An antibody Fv and its variants against OmpA

The antibody covered a largely helical surface of the cell envelope biogenesis protein OmpA from Enterobacterales. One helical stretch presented a run of acidic and basic side chains, while a second, with the loop after it, offered a more hydrophobic patch. All structures and binding outcomes here were estimated by computation, and none was measured.

Target sequence: MARFSREQIEAQIRDQLVRDGFSADVARSAAMRGAEHYTSRPNASIASSLAIAKTYAKPLKRVRDKPDRPHVPGRRKGAYR

Starting design: VH: QVQLQESGPGLVKPSETLSLTCTVSGFINSSSELHWVRQAPGKGLEWLGVIYISGVANYNTPFTSRLTISVDTSKNQFSLKLSSVTAADTAVYYCARFLYFNSAHWGQGTLVTVSS VL: EIVLTQSPDFQSVTPKEKVTITCRASQSVLDFLHWYQQKPDQSPKLLIKHAKTLASGIPSRFSGSGSGTDFTLTINSLEAEDAATYYCQQSFGAPFTFGQGTKLEIK

Computed backbone of the complex, before any changes:
Amino acid sequence: MARFSREQIEAQIRDQLVRDGFSADVARSAAMRGAEHYTSRPNASIASSLAIAKTYAKPLKRVRDKPDRPHVPGRRKGAYR
Amino acid sequence: QVQLQESGPGLVKPSETLSLTCTVSGFINSSSELHWVRQAPGKGLEWLGVIYISGVANYNTPFTSRLTISVDTSKNQFSLKLSSVTAADTAVYYCARFLYFNSAHWGQGTLVTVSS
Amino acid sequence: EIVLTQSPDFQSVTPKEKVTITCRASQSVLDFLHWYQQKPDQSPKLLIKHAKTLASGIPSRFSGSGSGTDFTLTINSLEAEDAATYYCQQSFGAPFTFGQGTKLEIK
């Protein structure tokens, strides 16, 4: 049974965190921590590795830094990009 | 080869703002975690905060109301401002760059004295 | 906030002896625990990363062990140049706190 490589799991976690609204650099730092967990424990899953990464990233979420005042109507993302 | 150098005034009056800049030789990349750490004379290391090149920052709990960290990637610099200082803020201030805690580069430190 | 408590605060040790310094975390930090050495008037230097891995250029007489909440730094066959203060730091989650330090002197 094949497991993801360190690079594959890191990229998967990073990309998921970017989709969740974290900045790319925070997502990379968090993904490295998830990848460390995944590679150090043969029974680690993607889900448990992502949870470790989210624990690191959560206090660093970019949305938290925004002011209370609105600045862009229709702030839902995806389609604009 | 990465080198970090702190700069700023060595003497600050009470109630004023302590302002320091760290210049990083070489490239600040998206993997860089840019930290400030201080050490009061004869005391231990105290983590102050981190900033990422995106501008996302996090501060140690006692400093959340007084501390601002910023980054200017065009100058390879990141900065610390600590408002409303007292003698308790007298310390050696270090900047540091970590790459996922796999490697660590520290500045040499700069002493800032808060005194009338 | 994760508090790291080191033990002992101070130790005076004869050269060539084994030294053990502990760091206890108030909650699990998994393996995200690092050890630094700081000599007088110098910046901290990374010794051990991720609980057990020697940093580049660090002599093999240094080793780290532990996981979760209890961590140990060991110096086998102490050298005079090892007189320094040692700190643990966690990178599990912000704020990335340090232990209070352990000062090591050579008799």

The prefixes H: and L: mark the binder's heavy and light chains, and residues without a prefix belong to the target. Numbering runs sequentially along each chain.

At the start, CDR-H2 lay across Asp25, Val26 and Leu60, while H:Glu33 in CDR-H1 made a salt bridge with Arg33. CDR-H3 placed H:Tyr100 against Arg28, Ser29 and Met32, and the light chain covered Glu36, Ile52, Thr55 and Tyr56.

The first candidate, H:N58K, gave a large decrease in predicted binding and was dropped. H:Asn58 in CDR-H2 had rested against Leu60, but with lysine there the antibody could not be placed reliably on the target. A long, charged side chain may be hard to accommodate beside that leucine.

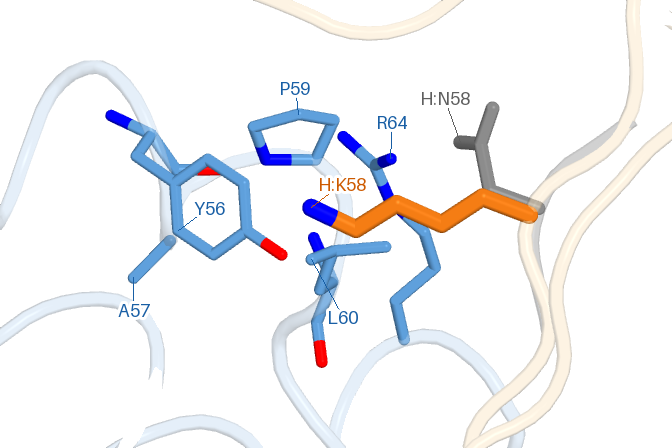
H:N58K laid onto the earlier pose near Pro59, Leu60 and Arg64, with the old side chain gray, the new one orange and target residues blue. Dashes in these pictures mark polar contacts in a single prediction; the description keeps to bonds found in a majority of the models.

Predicted affinity improved after L:L30D, which became the running best. The leucine in CDR-L1 had touched only Ile52. Aspartate kept that contact and added packing and a hydrogen bond with His37, plus a salt bridge with Arg41. Nearby, L:Asp31 gained a hydrogen bond to Ser40 and L:Phe92 reached Ile52. The carboxylate probably helped by engaging polar partners that leucine had left unused.

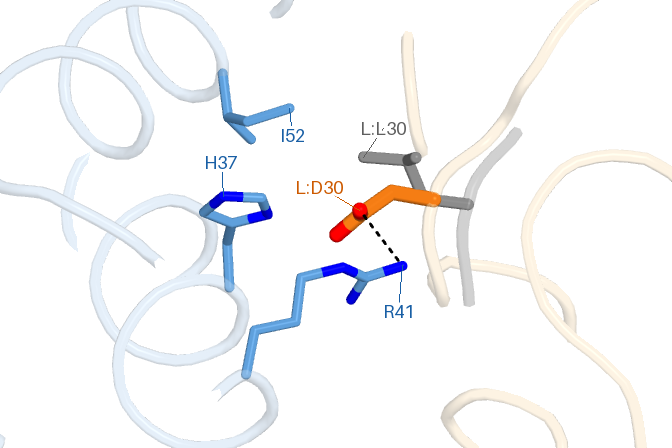
L:L30D beside His37, Arg41 and Ile52.

Modelled engagement by the H:F101M/L:F96L candidate stayed about the same, and neither swap was kept. In the running best, H:Phe101 of CDR-H3 lay on Met32 and L:Phe96 of CDR-L3 on Tyr56. Neither replacement held a steady contact, and H:Glu33 lost a hydrogen bond to Tyr56, although H:Tyr52 gained packing and a hydrogen bond with Ser29. Either the two rings contributed little or the new contacts compensated.

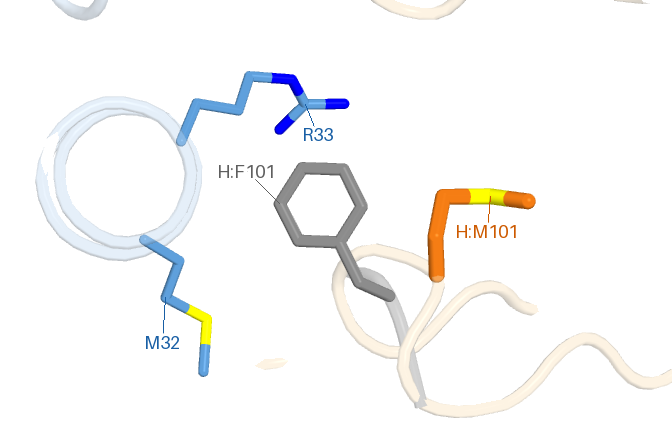
H:F101M beside Met32 and Arg33.

For H:Y52N, the computed change in binding was a steep decrease. This CDR-H2 tyrosine had spread over Asp25, Val26 and Leu60 and hydrogen-bonded to Tyr56, whereas the asparagine candidate had no dependable pose. Asparagine is probably too small and polar to cover the same patch.

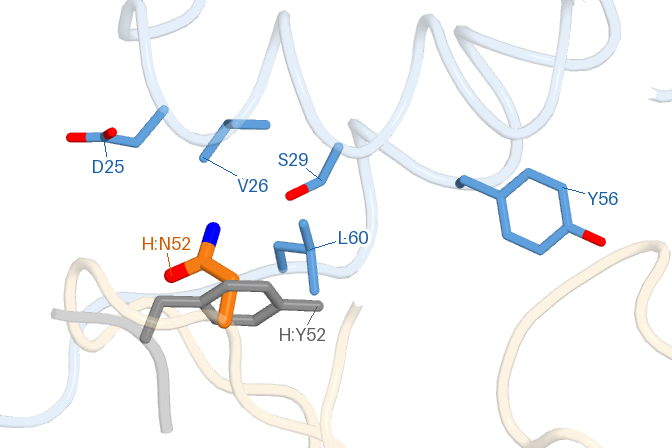
H:Y52N among Asp25, Val26, Tyr56 and Leu60.

Expected affinity was also greatly reduced after H:Y52R/H:S54G. The pair removed the ring together with the hydroxyl of H:Ser54, which had bonded to Ser23 and Asp25, and no convincing complex emerged. Glycine might also have loosened the loop, but the cost could not be divided between the swaps.

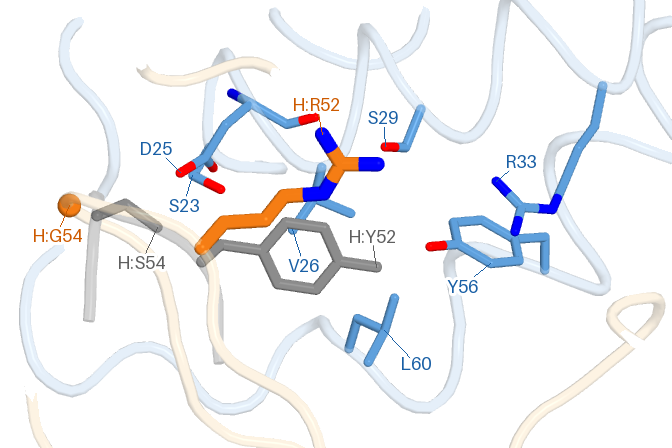
H:Y52R/H:S54G laid onto the earlier pose near Ser23, Asp25, Val26 and Leu60.

With H:Y52F, predicted engagement strengthened, and the swap joined L:L30D in the running best. Phenylalanine preserved the packing against Asp25, Val26 and Leu60 while giving up the hydrogen bond to Tyr56. That pointed to the ring as the useful part. A partly buried hydroxyl must shed water, and its bond here may not have repaid that cost.

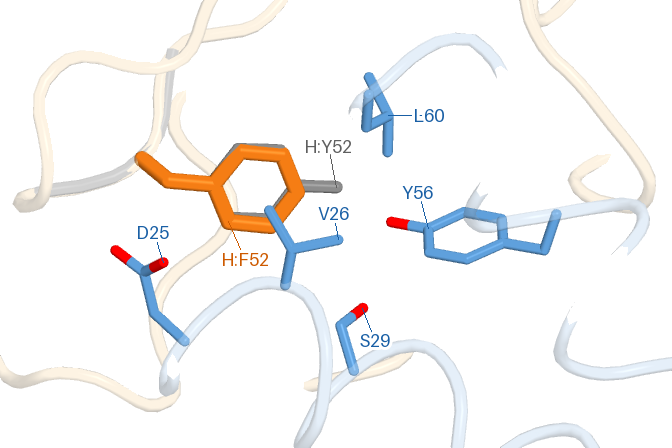
H:Y52F among Asp25, Val26, Tyr56 and Leu60.

L:F96W brought a large drop in computed binding. Tryptophan sat against Tyr56 as phenylalanine had, while L:Ala94 gained contact with Pro59 and H:Ser54 lost its bond to Ser23. The larger ring may have strained the fit, though these modest changes did not explain so large a loss.

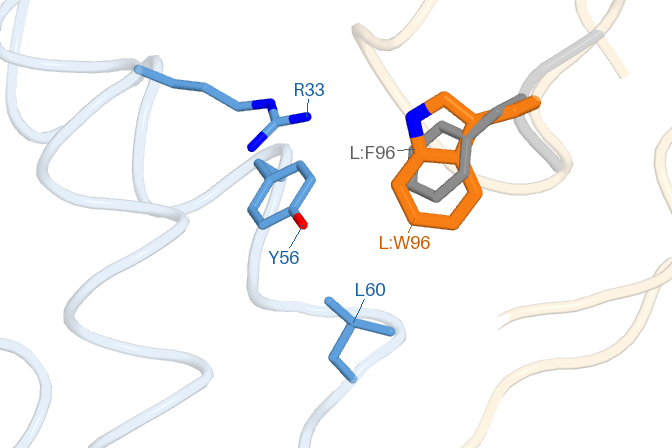
L:F96W near Arg33, Tyr56 and Leu60, with the old binder laid onto the new pose.

Predicted affinity fell sharply after H:S54K. The backbone hydrogen bond to Asp25 survived, but the serine's side-chain bonds to Ser23 and Asp25 disappeared, as did the contact of H:Val56 with Arg62. Lysine merely leaned on Asp25 without forming a salt bridge. A short hydroxyl apparently suited this spot better than a complementary charge on a long arm.

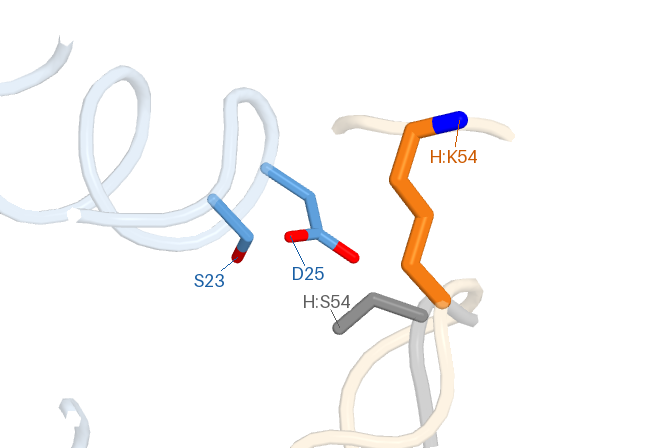
H:S54K beside Ser23 and Asp25.

Modelled engagement by H:I53R/L:D31W weakened. In CDR-H2, arginine made the same backbone bond to Asp25 as isoleucine. In CDR-L1, tryptophan replaced a hydrogen bond to Ser40 and a salt bridge with Arg41 with simple packing. The bonds from L:Ser67 to Arg41 and H:Ser54 to Ser23 also went. The lost polar network around Arg41 seemed the likelier cause, but neither swap was tried alone.

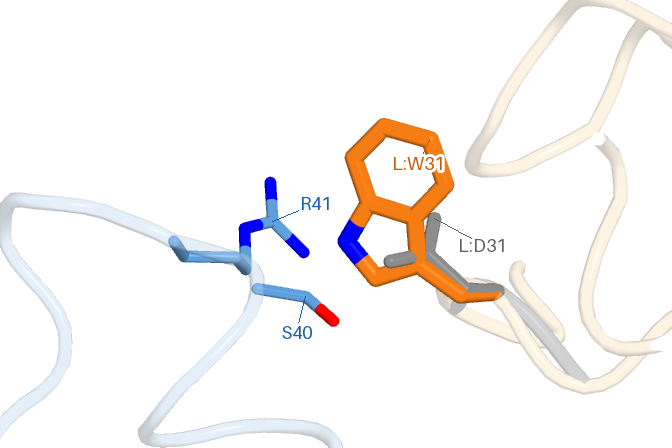
L:D31W near Ser40 and Arg41, with the old binder laid onto the new pose.

For H:E33N/H:F52N, predicted binding decreased greatly. H:Glu33 had bonded to Ser29 and Tyr56 and paired with Arg33, while H:Phe52 covered the patch around Val26. With both replaced, no trustworthy pose remained. Asparagine at H:52 had already been damaging by itself, so this said little about the glutamate.

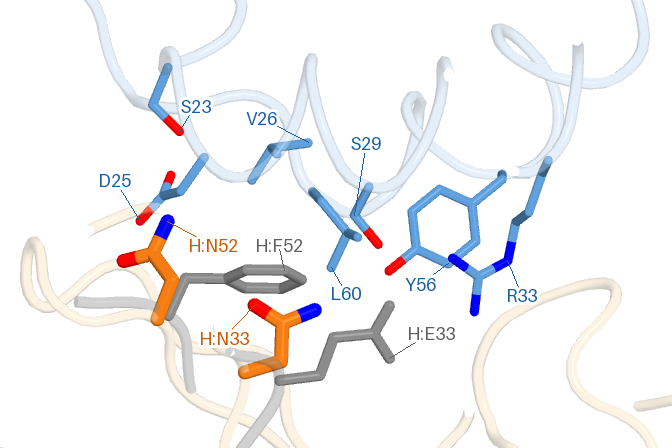
H:E33N/H:F52N laid onto the earlier pose near Val26, Ser29, Arg33 and Tyr56.

Computed affinity was much reduced after H:S30L. This CDR-H1 serine had hydrogen-bonded to Arg28, whereas leucine only grazed Asp25. H:Glu33 also lost its links to Ser29 and Arg33, and L:Asp30 left Ile52. New contacts, including a bond from L:Ser91 to Arg33, evidently did not offset this wider disturbance.

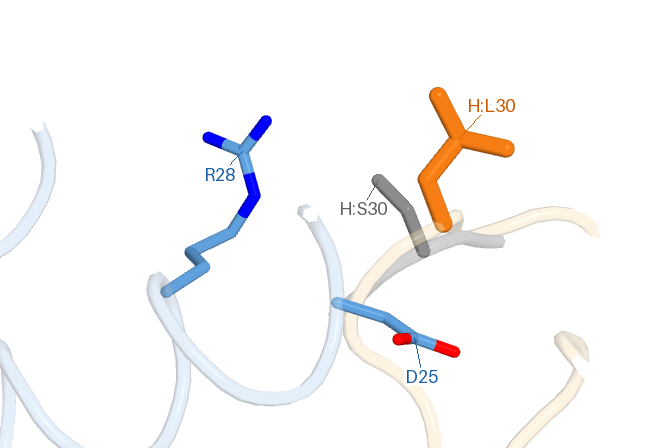
H:S30L beside Asp25 and Arg28.

With H:S30E, predicted engagement held roughly level, and serine stayed in the running best. Glutamate also gave up the bond to Arg28, only brushing that residue and Asp25, but the other contacts persisted. The bond itself therefore looked dispensable, and leucine's penalty more plausibly came from the disruption elsewhere.

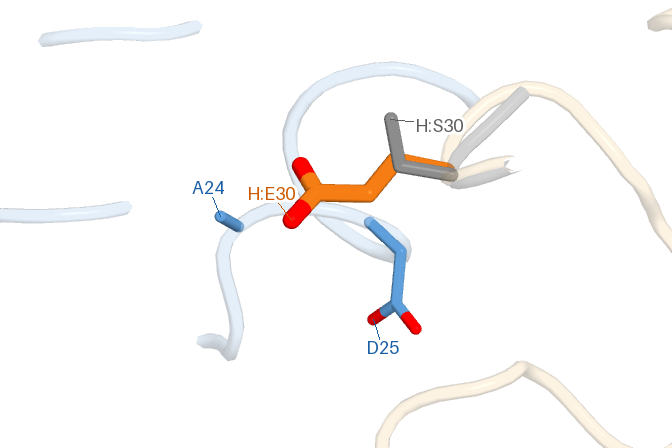
H:S30E near Ala24 and Asp25, with the old binder laid onto the new pose.

H:F52M/L:D30L produced a large decrease in modelled binding. Methionine touched the same residues as the ring, but restoring leucine forfeited the interactions with His37 and Arg41. The antibody shifted, drawing H:Val56 off Val26 and Arg62, and H:Asn58 off Leu60. The earlier gain from aspartate suggested that its removal contributed, leaving methionine's share uncertain.

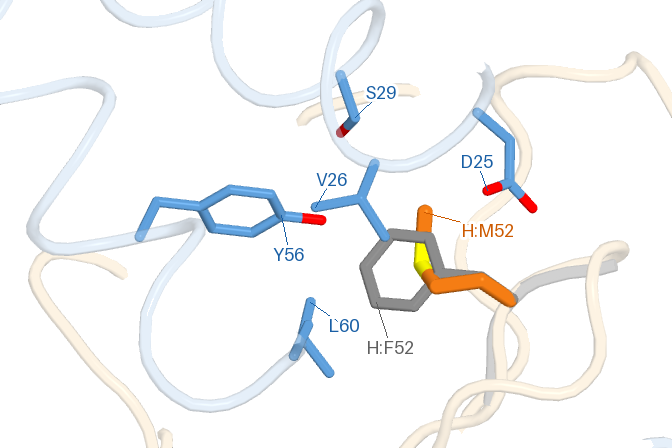
H:F52M near Asp25, Val26 and Leu60, with the old binder laid onto the new pose.

Expected affinity was far lower after H:S30H/H:F52E. The original residues had contacted Arg28 and the Val26 patch, respectively, and the candidate gave no reliable arrangement to compare. Replacing a ring with a carboxylate beside Asp25 and two hydrophobic residues was probably unfavorable, although the histidine could have contributed.

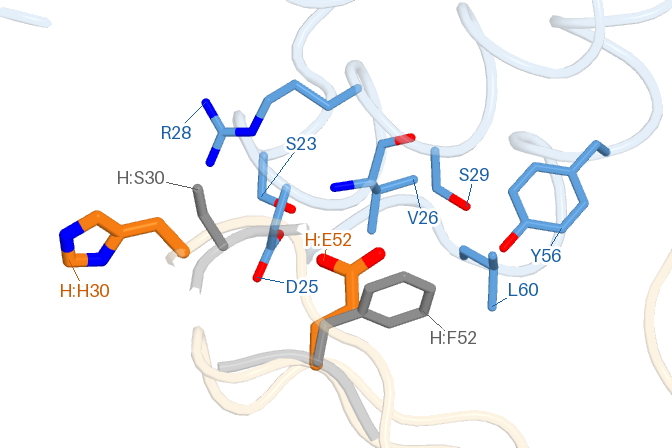
H:S30H/H:F52E laid onto the earlier pose near Asp25, Val26, Arg28 and Leu60.

Predicted engagement waned with L:D30E. Glutamate retained the Arg41 salt bridge and the Ile52 contact but lost both interactions with His37. Across the interface, H:Ser54 released Ser23 and H:Val56 released Arg62. Charge alone seemed insufficient, with the shorter aspartate better placed to reach His37 and Arg41 together.

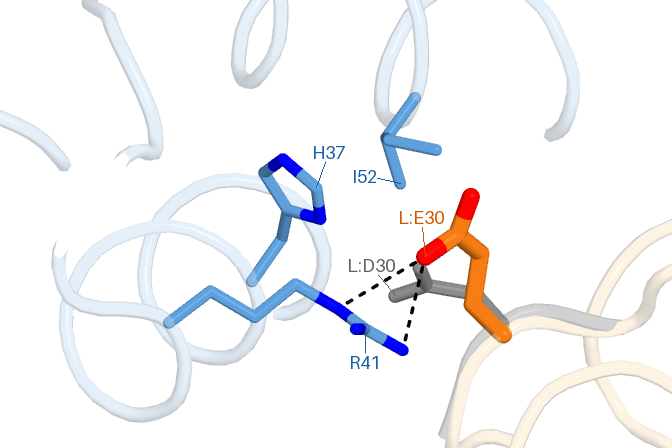
L:D30E beside His37, Arg41 and Ile52.

For H:S54Y/L:F92L, computed binding dropped steeply. Tyrosine abandoned the serine's bonds to Ser23 and Asp25 and lay against Arg28, while leucine in CDR-L3 kept Thr55 but lost Ile52. The pose moved, giving H:Gly55 a backbone bond to Val63 but breaking the bonds from H:Ser30 to Arg28 and H:Glu33 to Ser29. Bulk at H:54 may have displaced the loop, though this pair did not isolate that effect.

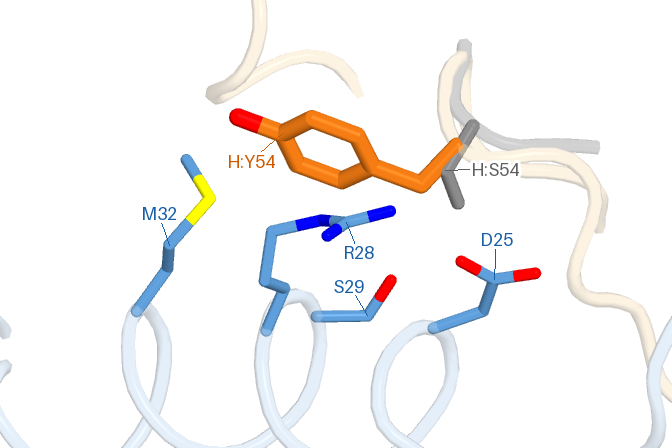
H:S54Y near Asp25, Arg28 and Ser29, with the old binder laid onto the new pose.

Predicted affinity was greatly reduced after H:S31V. This CDR-H1 serine had only skimmed Arg28, and valine made no lasting contact. Nevertheless, the antibody moved, separating H:Ser30 from Arg28, H:Ser54 from Ser23 and L:Asp30 from Ile52. The residue's own contacts could not account for this, but a branched side chain may have altered the loop's shape.

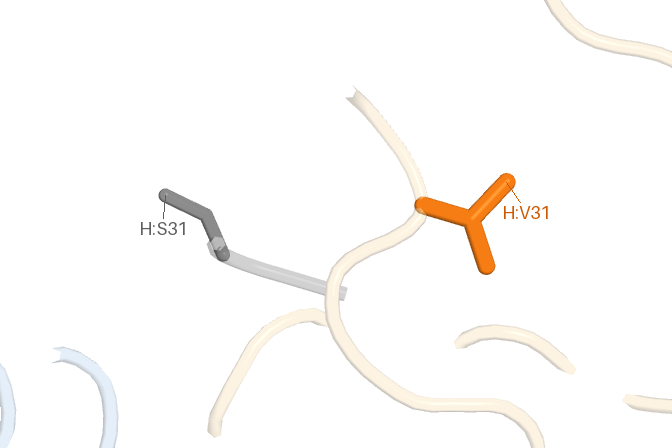
H:S31V with the old binder laid onto the new pose and no target residue near enough to draw.

Modelled engagement by L:F92L/L:G93R intensified, and both swaps entered the running best. Leucine again kept Thr55 and lost Ile52, while arginine packed against Thr55 where glycine had made no steady contact. H:Phe101 also picked up contact with Met32. Fuller coverage of Thr55 or a stiffer CDR-L3 might explain the gain, but neither swap could be credited alone.

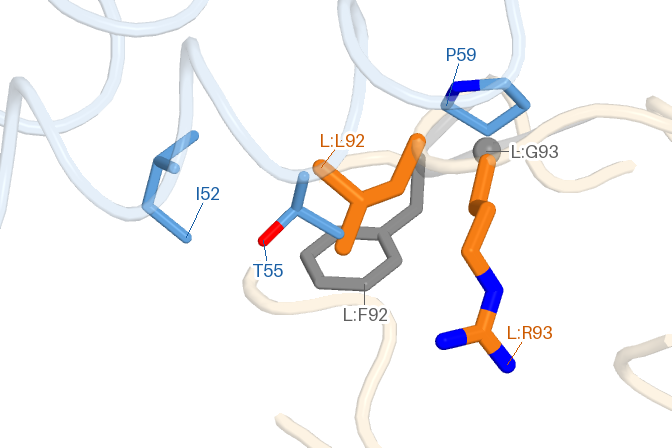
L:F92L/L:G93R beside Ile52, Thr55 and Pro59.

The best design overall carried H:Y52F/L:L30D/L:F92L/L:G93R. Its interface was modelled with confidence, and its predicted binding was far better than that of the start.

Final design: VH: QVQLQESGPGLVKPSETLSLTCTVSGFINSSSELHWVRQAPGKGLEWLGVIFISGVANYNTPFTSRLTISVDTSKNQFSLKLSSVTAADTAVYYCARFLYFNSAHWGQGTLVTVSS VL: EIVLTQSPDFQSVTPKEKVTITCRASQSVDDFLHWYQQKPDQSPKLLIKHAKTLASGIPSRFSGSGSGTDFTLTINSLEAEDAATYYCQQSLRAPFTFGQGTKLEIK

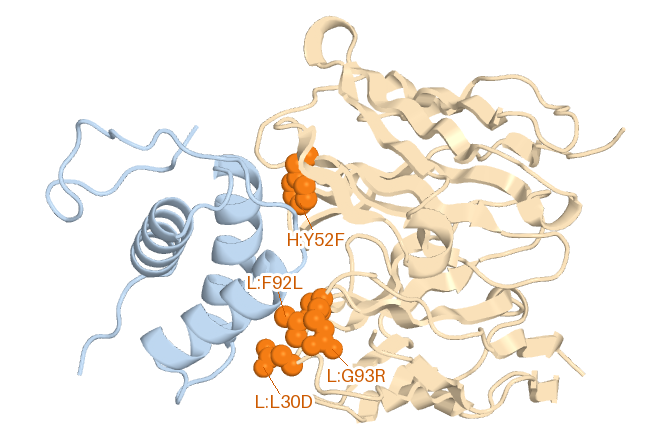
The whole final complex, with the target pale blue, the binder pale orange and side chains that differ from the start as orange spheres.

On the heavy chain, the predictions favored a phenylalanine at H:52 over Asp25, Val26 and Leu60, with a small hydroxyl at H:54 and the CDR-H2 backbone bonding to Asp25. The best design also retained H:Glu33 against Ser29, Arg33 and Tyr56, H:Asn58 beside Pro59 and Leu60, and the CDR-H3 rings on Met32. On the light chain, the predictions favored a short acid at L:30 spanning His37 and Arg41, accompanied by L:Asp31, and the leucine and arginine pair at L:92 and L:93 over Thr55. They argued against trading the H:52 ring for a polar side chain, putting lysine at H:54 or H:58, introducing leucine at H:30 or valine at H:31, lengthening the acid at L:30, or enlarging L:96 to tryptophan.